The target, a Myb-like domain-containing protein from Pentapetalae: MTKVWFSTYPAIPQLRRKKLPWTREEEEKLKEGFQMYSSLNEKSIPWKNILDYGESVFQKGRTPMDLKDKWRNICKGSLKL

The starting binder, a 122-residue nanobody numbered sequentially along its chain: QVQLVESGGGSVQPGESLRLSCQASGRDSDPIEMAWYRQAPGKQRELVARIDAFGSTTYGDSAWGRFTISRDNTRNTVYLQMTSLNVEDTAVYYCNGRFASSGPDSRVYHYWGRGTQVTVSS

Folding the sequences together gives this model.
Amino acid sequence: MTKVWFSTYPAIPQLRRKKLPWTREEEEKLKEGFQMYSSLNEKSIPWKNILDYGESVFQKGRTPMDLKDKWRNICKGSLKL
Amino acid sequence: QVQLVESGGGSVQPGESLRLSCQASGRDSDPIEMAWYRQAPGKQRELVARIDAFGSTTYGDSAWGRFTISRDNTRNTVYLQMTSLNVEDTAVYYCNGRFASSGPDSRVYHYWGRGTQVTVSS
């Protein structure tokens, strides 16, 4: 058989779509940014500013909502209300 | 809406200790930070201690080294342990809290308790 074999393992383009678990470094940066920015706006928590503050540490693809969700989890979070 | 209720105040002699409690109740709110403030007669209200949602603490100048703020999330309660009390610590102590609503906009609301009296006299 005269057979041309391509490399049979093309990079699967979906690998970068999975979000990795939060690292300790990311959690510490979130805490740091929260302390720095949570009083900046009396009416809301500026999650976008916190995300930008930690841009060099947060995994690419983290969103303001991801930060909010992680913050709630770290707090264990709601009062039992 | 959140309600803050202080307890544990009373009269003590100099050198004694007290523990204040602040219990939070309500719905659809996440704590950003909780704090103790105090106001002595004829003085402005001042920060005593603050604790954020991650457990980081900050103390006012007059409380440094003598008072400890702590938090019990399972009971939605913040404590102020006061030691080595002196007459200058006589004040009404107020619980304060900043809370974010659980909704998508994370609006921030401030709440105050009614206060609890601490009296230190010989």

The site spans target helices and adjoining loops. Binder I32 in CDR1 and F54 in CDR2 share a hydrophobic surface built around target F34 and W71. Beside it lie the positively charged target residues K68 and R72. CDR3 runs along the target loop containing K43 and S44, while CDR1 meets target L79 in the C-terminal tail.

All structures and binding effects here are computed, and none is measured. Each trial modifies the parent, meaning the best design so far.

## Trial 1: A53S+S106D

Binder A53 in CDR2 grazes target W71 and C75, and binder S106 in CDR3 hydrogen-bonds to target K68. For the A53S+S106D variant, binding at the interface is predicted to be better, and it becomes the parent.

S53 rests against target W71 and hydrogen-bonds to it. D106 lies against target S44 and makes a main-chain hydrogen bond with I45. Binder R98 and H110 gain bonds to the backbone of the same loop, although binder S56 loses its bond to target Q35. A better-seated CDR3 and a well-placed hydroxyl may both contribute.

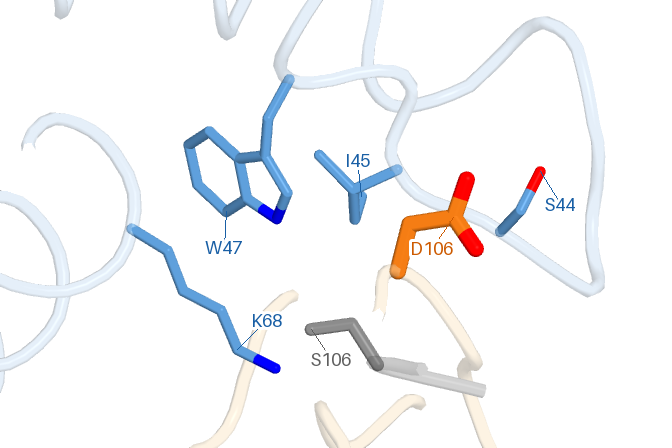
S106D, with the old side chain in gray, the new one in orange, and target S44, I45, W47 and K68 in blue. Here and below, any dashes link polar atoms that lie close in one sampled model; the discussion ignores those that don't recur across predictions.

## Trial 2: S56N+S101Y

Binder S56 in CDR2 now only brushes target Q35, while binder S101 in CDR3 hydrogen-bonds to target K68 through both backbone and side chain. Set against the parent, the variant has inferior predicted binding and is dropped.

Its position on the target is uncertain, so new contacts cannot be assigned. Tyrosine may be too bulky to replace serine beside target K68, but S56N could also be responsible.

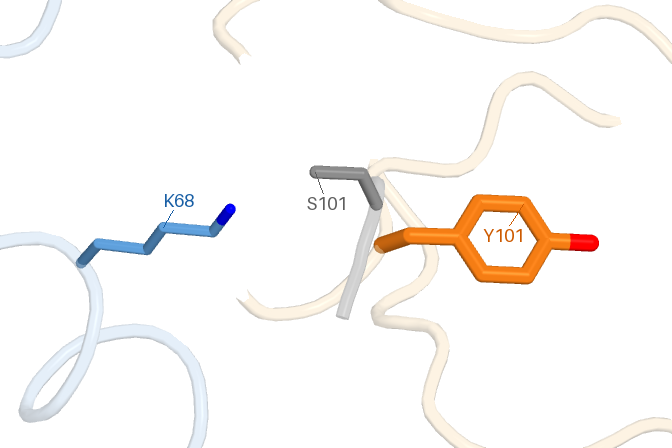
S101Y near target K68, with the variant overlaid on the parent's pose.

## Trial 3: D52Y+D106M

Binder D52 in CDR2 lightly contacts target Q35, and binder D106 lies along target S44 and I45. The variant complex is modelled as less tightly bound than the parent's, so the parent stays.

No reliable binding geometry emerges. Both substitutions replace a short acid with a larger, less polar side chain, so either crowding or lost charge could matter.

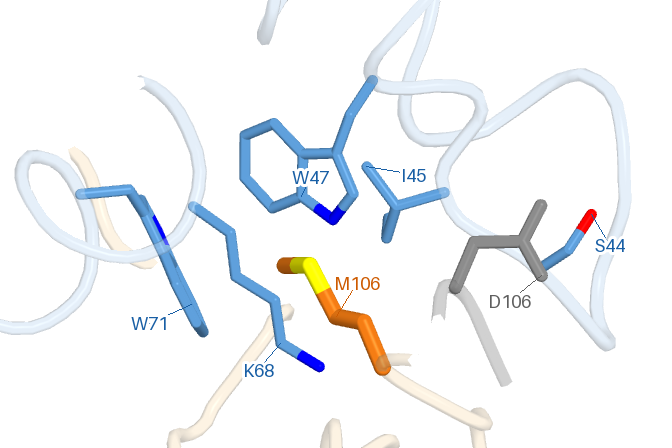
D106M overlaid on the parent's pose, among target S44, I45, W47, K68 and W71.

## Trial 4: P31L+A100E

Binder P31 in CDR1 rests on target L79, and binder A100 in CDR3 on target W71. P31L+A100E, compared with the parent, is predicted to enhance affinity, and both substitutions are carried forward.

E100 keeps the contact with target W71 and adds salt bridges to K68 and R72. L31 still touches target L79 and now hydrogen-bonds with its backbone, while binder D28 and S29 form main-chain bonds with target L81. Glutamate plausibly complements the basic patch, and leucine offers a hydrophobic side chain along with the backbone NH that proline lacks. This trial cannot separate their effects.

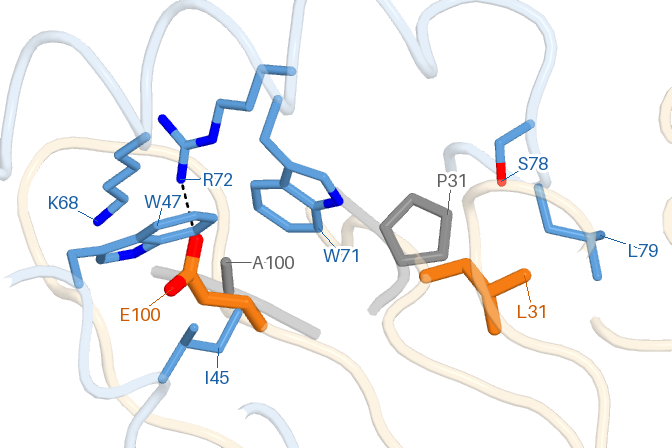
A100E and P31L, with target I45, W47, K68, W71, R72, S78 and L79.

## Trial 5: S53F

Binder S53 hydrogen-bonds to target W71 and sits against C75. Note that S53F is expected to weaken the complex greatly, so serine stays.

The ring touches target F34, W71, I74, C75 and S78, but the hydrogen bond disappears and binder F54 loses contact with target C75. A large residue here probably competes with its neighbor for space. Touching more of the target need not mean fitting it better.

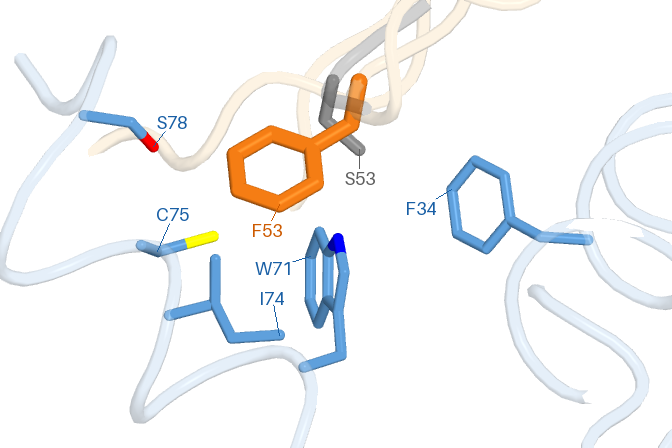
S53F among target F34, W71, I74, C75 and S78.

## Trial 6: G26N

Binder G26 in CDR1 makes only glancing contact with target L81. For the G26N variant, the interface is predicted to bind worse, and the parent is retained.

N26 finds no lasting partner. Binder V2 loses target L81, and binder S53 and F54 lose target C75, although binder D30 gains packing against target W71 and R72. Asparagine may alter the shape of CDR1 and shift the binder, but the local contacts give no clear cause.

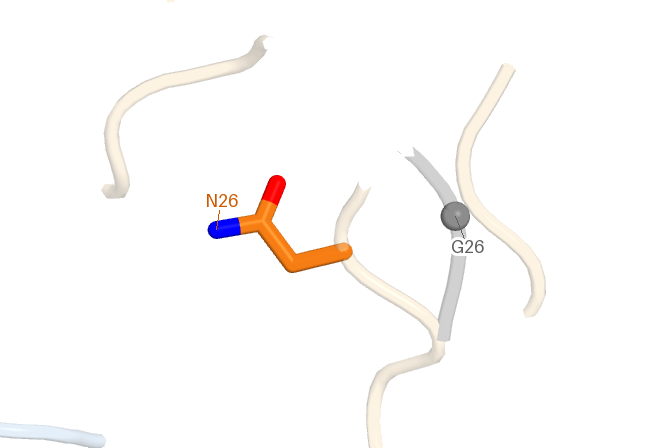
G26N, with the parent overlaid on the variant's pose and no target residue near enough to show.

## Trial 7: L31Q+S56V

Binder L31 holds target L79 through packing and a main-chain hydrogen bond, while binder S56 skims target K31 and Q35. Set against the parent, the variant shows far inferior computed binding and is discarded.

It cannot be placed on the target with confidence. Polar glutamine is probably a poorer partner for target L79, though valine at binder position 56 may share the blame.

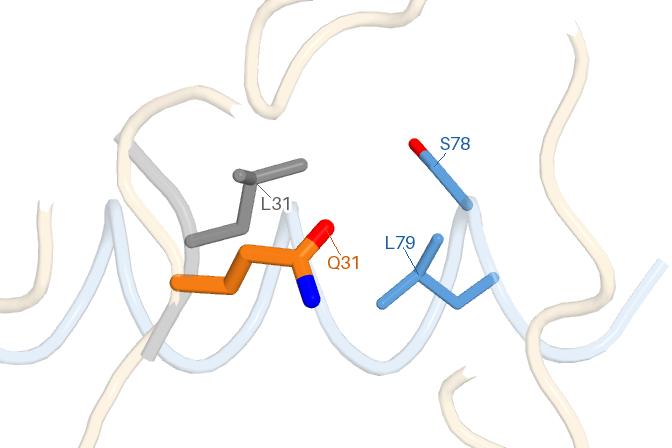
L31Q beside target S78 and L79.

## Trial 8: E100A+S102P

In CDR3, binder E100 forms salt bridges with target K68 and R72 and leans on W71, while binder S102 just reaches target R72. The variant is predicted to bind less tightly than the parent and is set aside.

A100 still touches target W71, and the backbone of binder P102 hydrogen-bonds to target R72, but the salt bridges from position 100 are gone. Together with trial 4, this suggests that the charge is useful, although proline may also constrain the loop unfavorably.

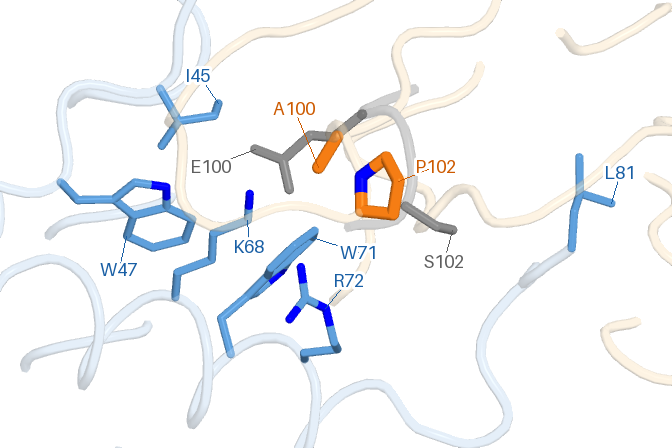
E100A and S102P, with target I45, W47, K68, W71, R72 and L81.

## Trial 9: D105E

Binder D105 in CDR3 has no persistent contact with the target. D105E, compared with the parent, is predicted to leave affinity about the same, and it is not adopted.

E105 likewise lacks a partner, although binder D106 gains contact with target K68. Lengthening a side chain that does not engage the target, while keeping its charge, presumably changes little.

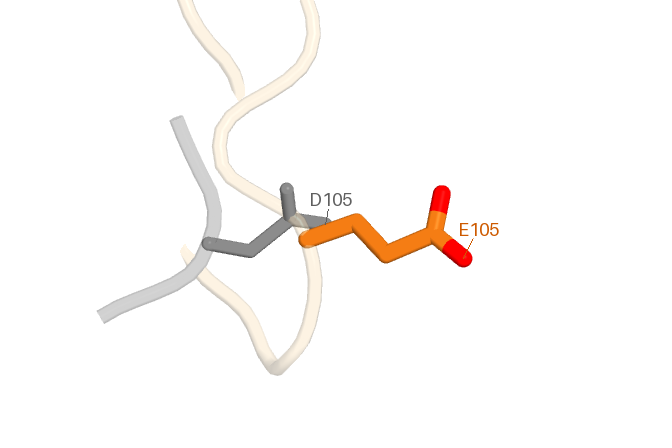
D105E, with no target residue close enough to appear.

## Trial 10: D30M+H110D

Binder D30 in CDR1 forms a salt bridge with target R72, and binder H110 in CDR3 scarcely contacts target E42. Note that D30M+H110D is expected to strengthen the complex, making this variant the parent.

M30 lies across target W71, R72, C75 and K76, whereas binder D110 makes no stable contact. Flexible, nonpolar methionine may more than repay the lost salt bridge, especially as binder E100 already pairs with target R72. D110 could also help by making the binder more negative toward a basic target.

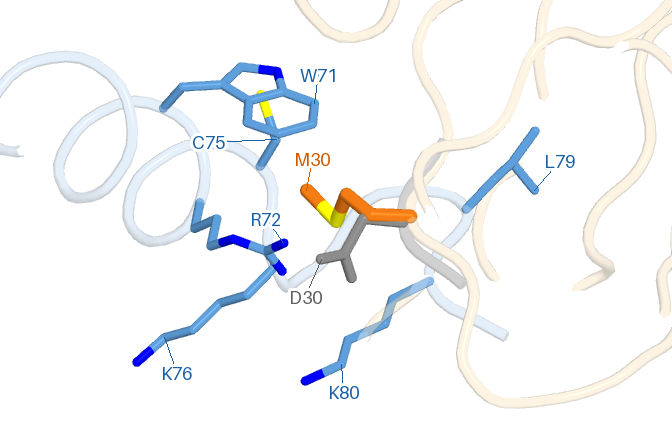
D30M with target W71, R72, C75, K76, L79 and K80.

## Trial 11: E33Y

Binder E33 in CDR1 hydrogen-bonds to target S39. For the E33Y variant, the modelled interface binds better, and tyrosine is carried forward.

Y33 trades the hydrogen bond for packing against target S38 and S39. Because the substitution is made alone, the gain belongs to it. The broad ring probably covers these small residues at the helix end more effectively, without the cost of stripping water from a carboxylate.

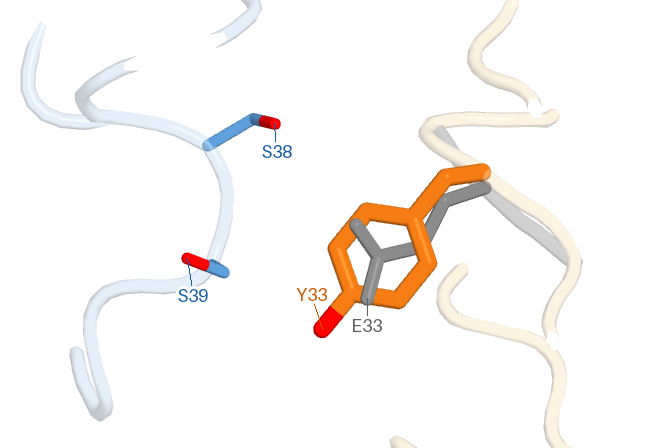
E33Y beside target S38 and S39.

## Trial 12: I32L+D106S

Binder I32 nestles against target F34, I45 and W71. In the current parent, binder D106 lies against target K68 and forms salt bridges with K68 and R72. Set against this parent, the variant is far inferior in predicted binding, and neither substitution is kept.

L32 touches the same residues as isoleucine. S106 hydrogen-bonds to target K68 but cannot form salt bridges, and binder R98 loses its bond to the backbone of target S38. Lost charge pairing is a likely cause, though leucine's different branching may also fit less well.

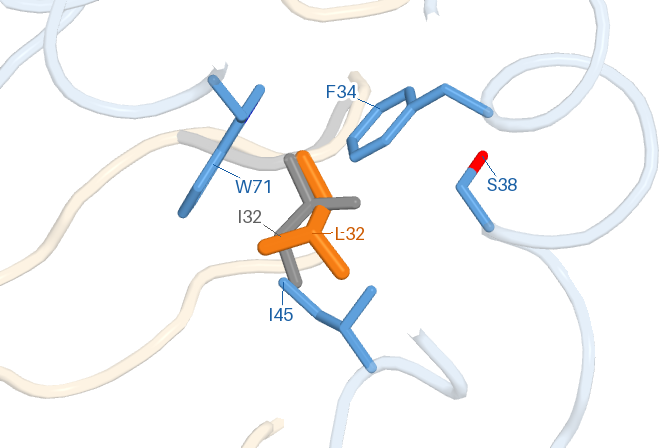
I32L among target F34, S38, I45 and W71.

## Trial 13: Y33N+F54W

Binder Y33 covers target S38 and S39, while binder F54 sits among target L30, K31, F34, W71, I74 and C75. The variant complex is computed to be much less tightly bound, so the parent stands.

N33 hardly reaches target S39. W54 keeps most of phenylalanine's partners but loses target C75, and binder E100 loses its salt bridge to target K68. Reduced coverage at binder position 33 and an oversized ring at 54 may both hurt.

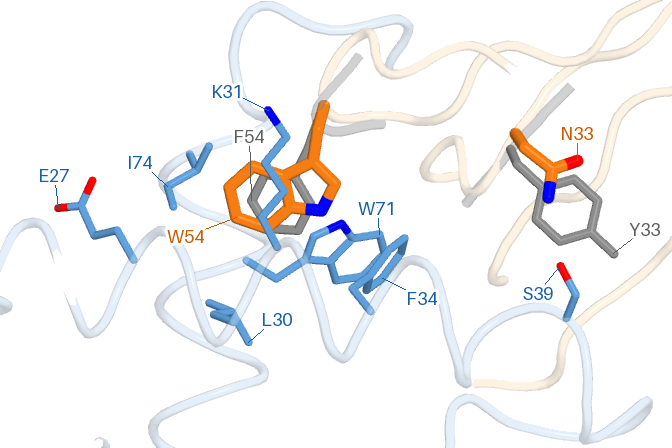
F54W and Y33N, with target E27, L30, K31, F34, S39, W71 and I74.

## Trial 14: L31G+D52E

Binder L31 lies against target L79 and bonds to its backbone, and binder D52 now rests on target F34. L31G+D52E, compared with the parent, is predicted to reduce affinity sharply and is not retained.

G31 loses target L79 and only grazes W71, while binder E52 has no consistent partner. Binder Y33 also loses target S38 and S39, and binder F54 loses target L30. Glycine removes a hydrophobic anchor and may loosen CDR1, and the longer acid may disturb its neighbors.

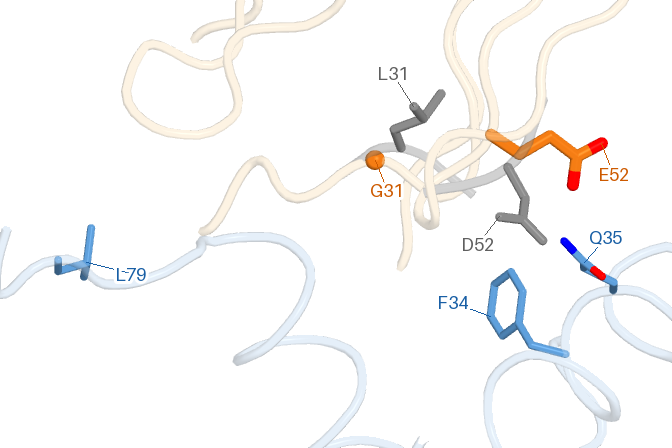
L31G and D52E, with target F34, Q35 and L79.

## Trial 15: G26T

Binder G26 still lies just within reach of target L81. Note that G26T is expected to leave the strength of the complex roughly unchanged, so the parent keeps glycine.

T26 settles against target L81, but that residue loses its packing with binder V2 and its main-chain bonds with binder D28 and S29. The gain and losses appear to cancel.

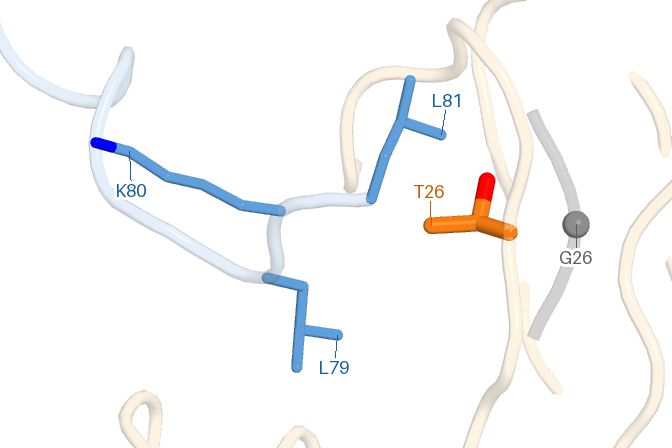
G26T beside target L79, K80 and L81.

## Trial 16: F54Y+V108P

Binder F54 occupies the hydrophobic surface around target F34, W71 and I74. Binder V108 in CDR3 contacts target K43 and S44 and shares a main-chain hydrogen bond with K43. For the F54Y+V108P variant, the interface is predicted to bind far worse, and the parent remains.

The variant has no dependable modelled pose, so any explanation is tentative. Tyrosine may push a hydroxyl into nonpolar surroundings, while proline restricts the backbone and removes an NH that may be needed to pair with target K43.

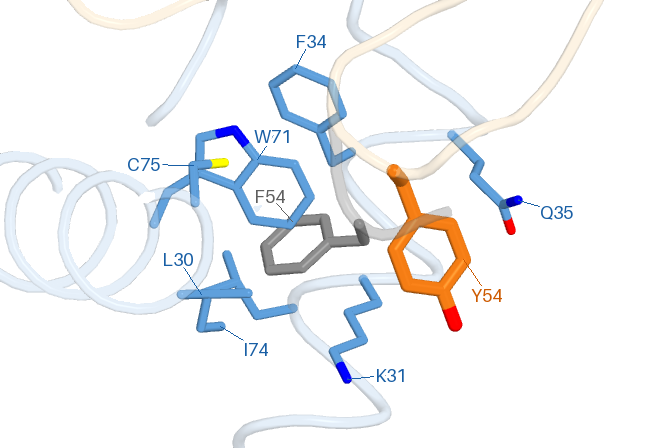
F54Y among target L30, K31, F34, Q35, W71, I74 and C75.

## The final design and the target's preferences

The best design carries D30M+P31L+E33Y+A53S+A100E+S106D+H110D. It is predicted to bind far better than the starting nanobody, and its interface is modelled with confidence.

Its sequence is: QVQLVESGGGSVQPGESLRLSCQASGRDSMLIYMAWYRQAPGKQRELVARIDSFGSTTYGDSAWGRFTISRDNTRNTVYLQMTSLNVEDTAVYYCNGRFESSGPDDRVYDYWGRGTQVTVSS

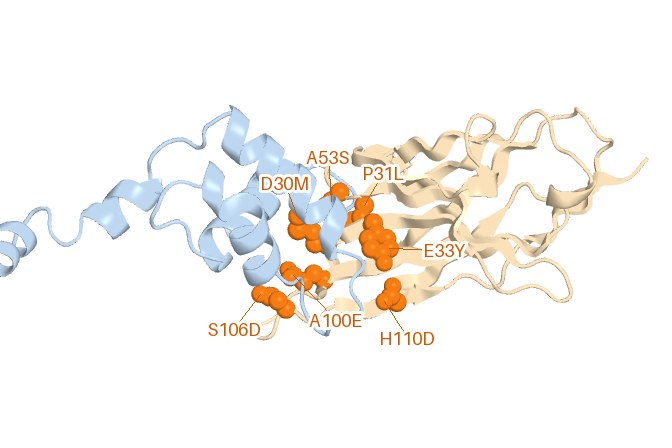
The final complex, with the target in pale blue, the binder in pale orange, and side chains that differ from the start as orange spheres.

The predictions favor a binder that covers the surface around target F34, W71, I74 and C75 with closely fitting nonpolar side chains, here M30, I32 and F54. Beside them, binder position 53 suits a small hydrogen-bonding residue, and position 33 an aromatic ring over target S38 and S39. The preferences at 53 and 33 rest on single substitutions, whereas most others are inferred from pairs.

Around this core, the predictions favor acids at binder positions 100 and 106, facing target K68 and R72. They also favor hydrophobic residues that can pair backbone to backbone with the target's loops, as binder L31 does with target L79 and binder V108 with target K43.

They argue against a bulky ring at binder position 53 and asparagine at 26. More tentatively, they argue against enlarging binder D52 or F54, placing glycine or a polar residue at 31, neutralizing 100 or 106, and introducing proline at 108.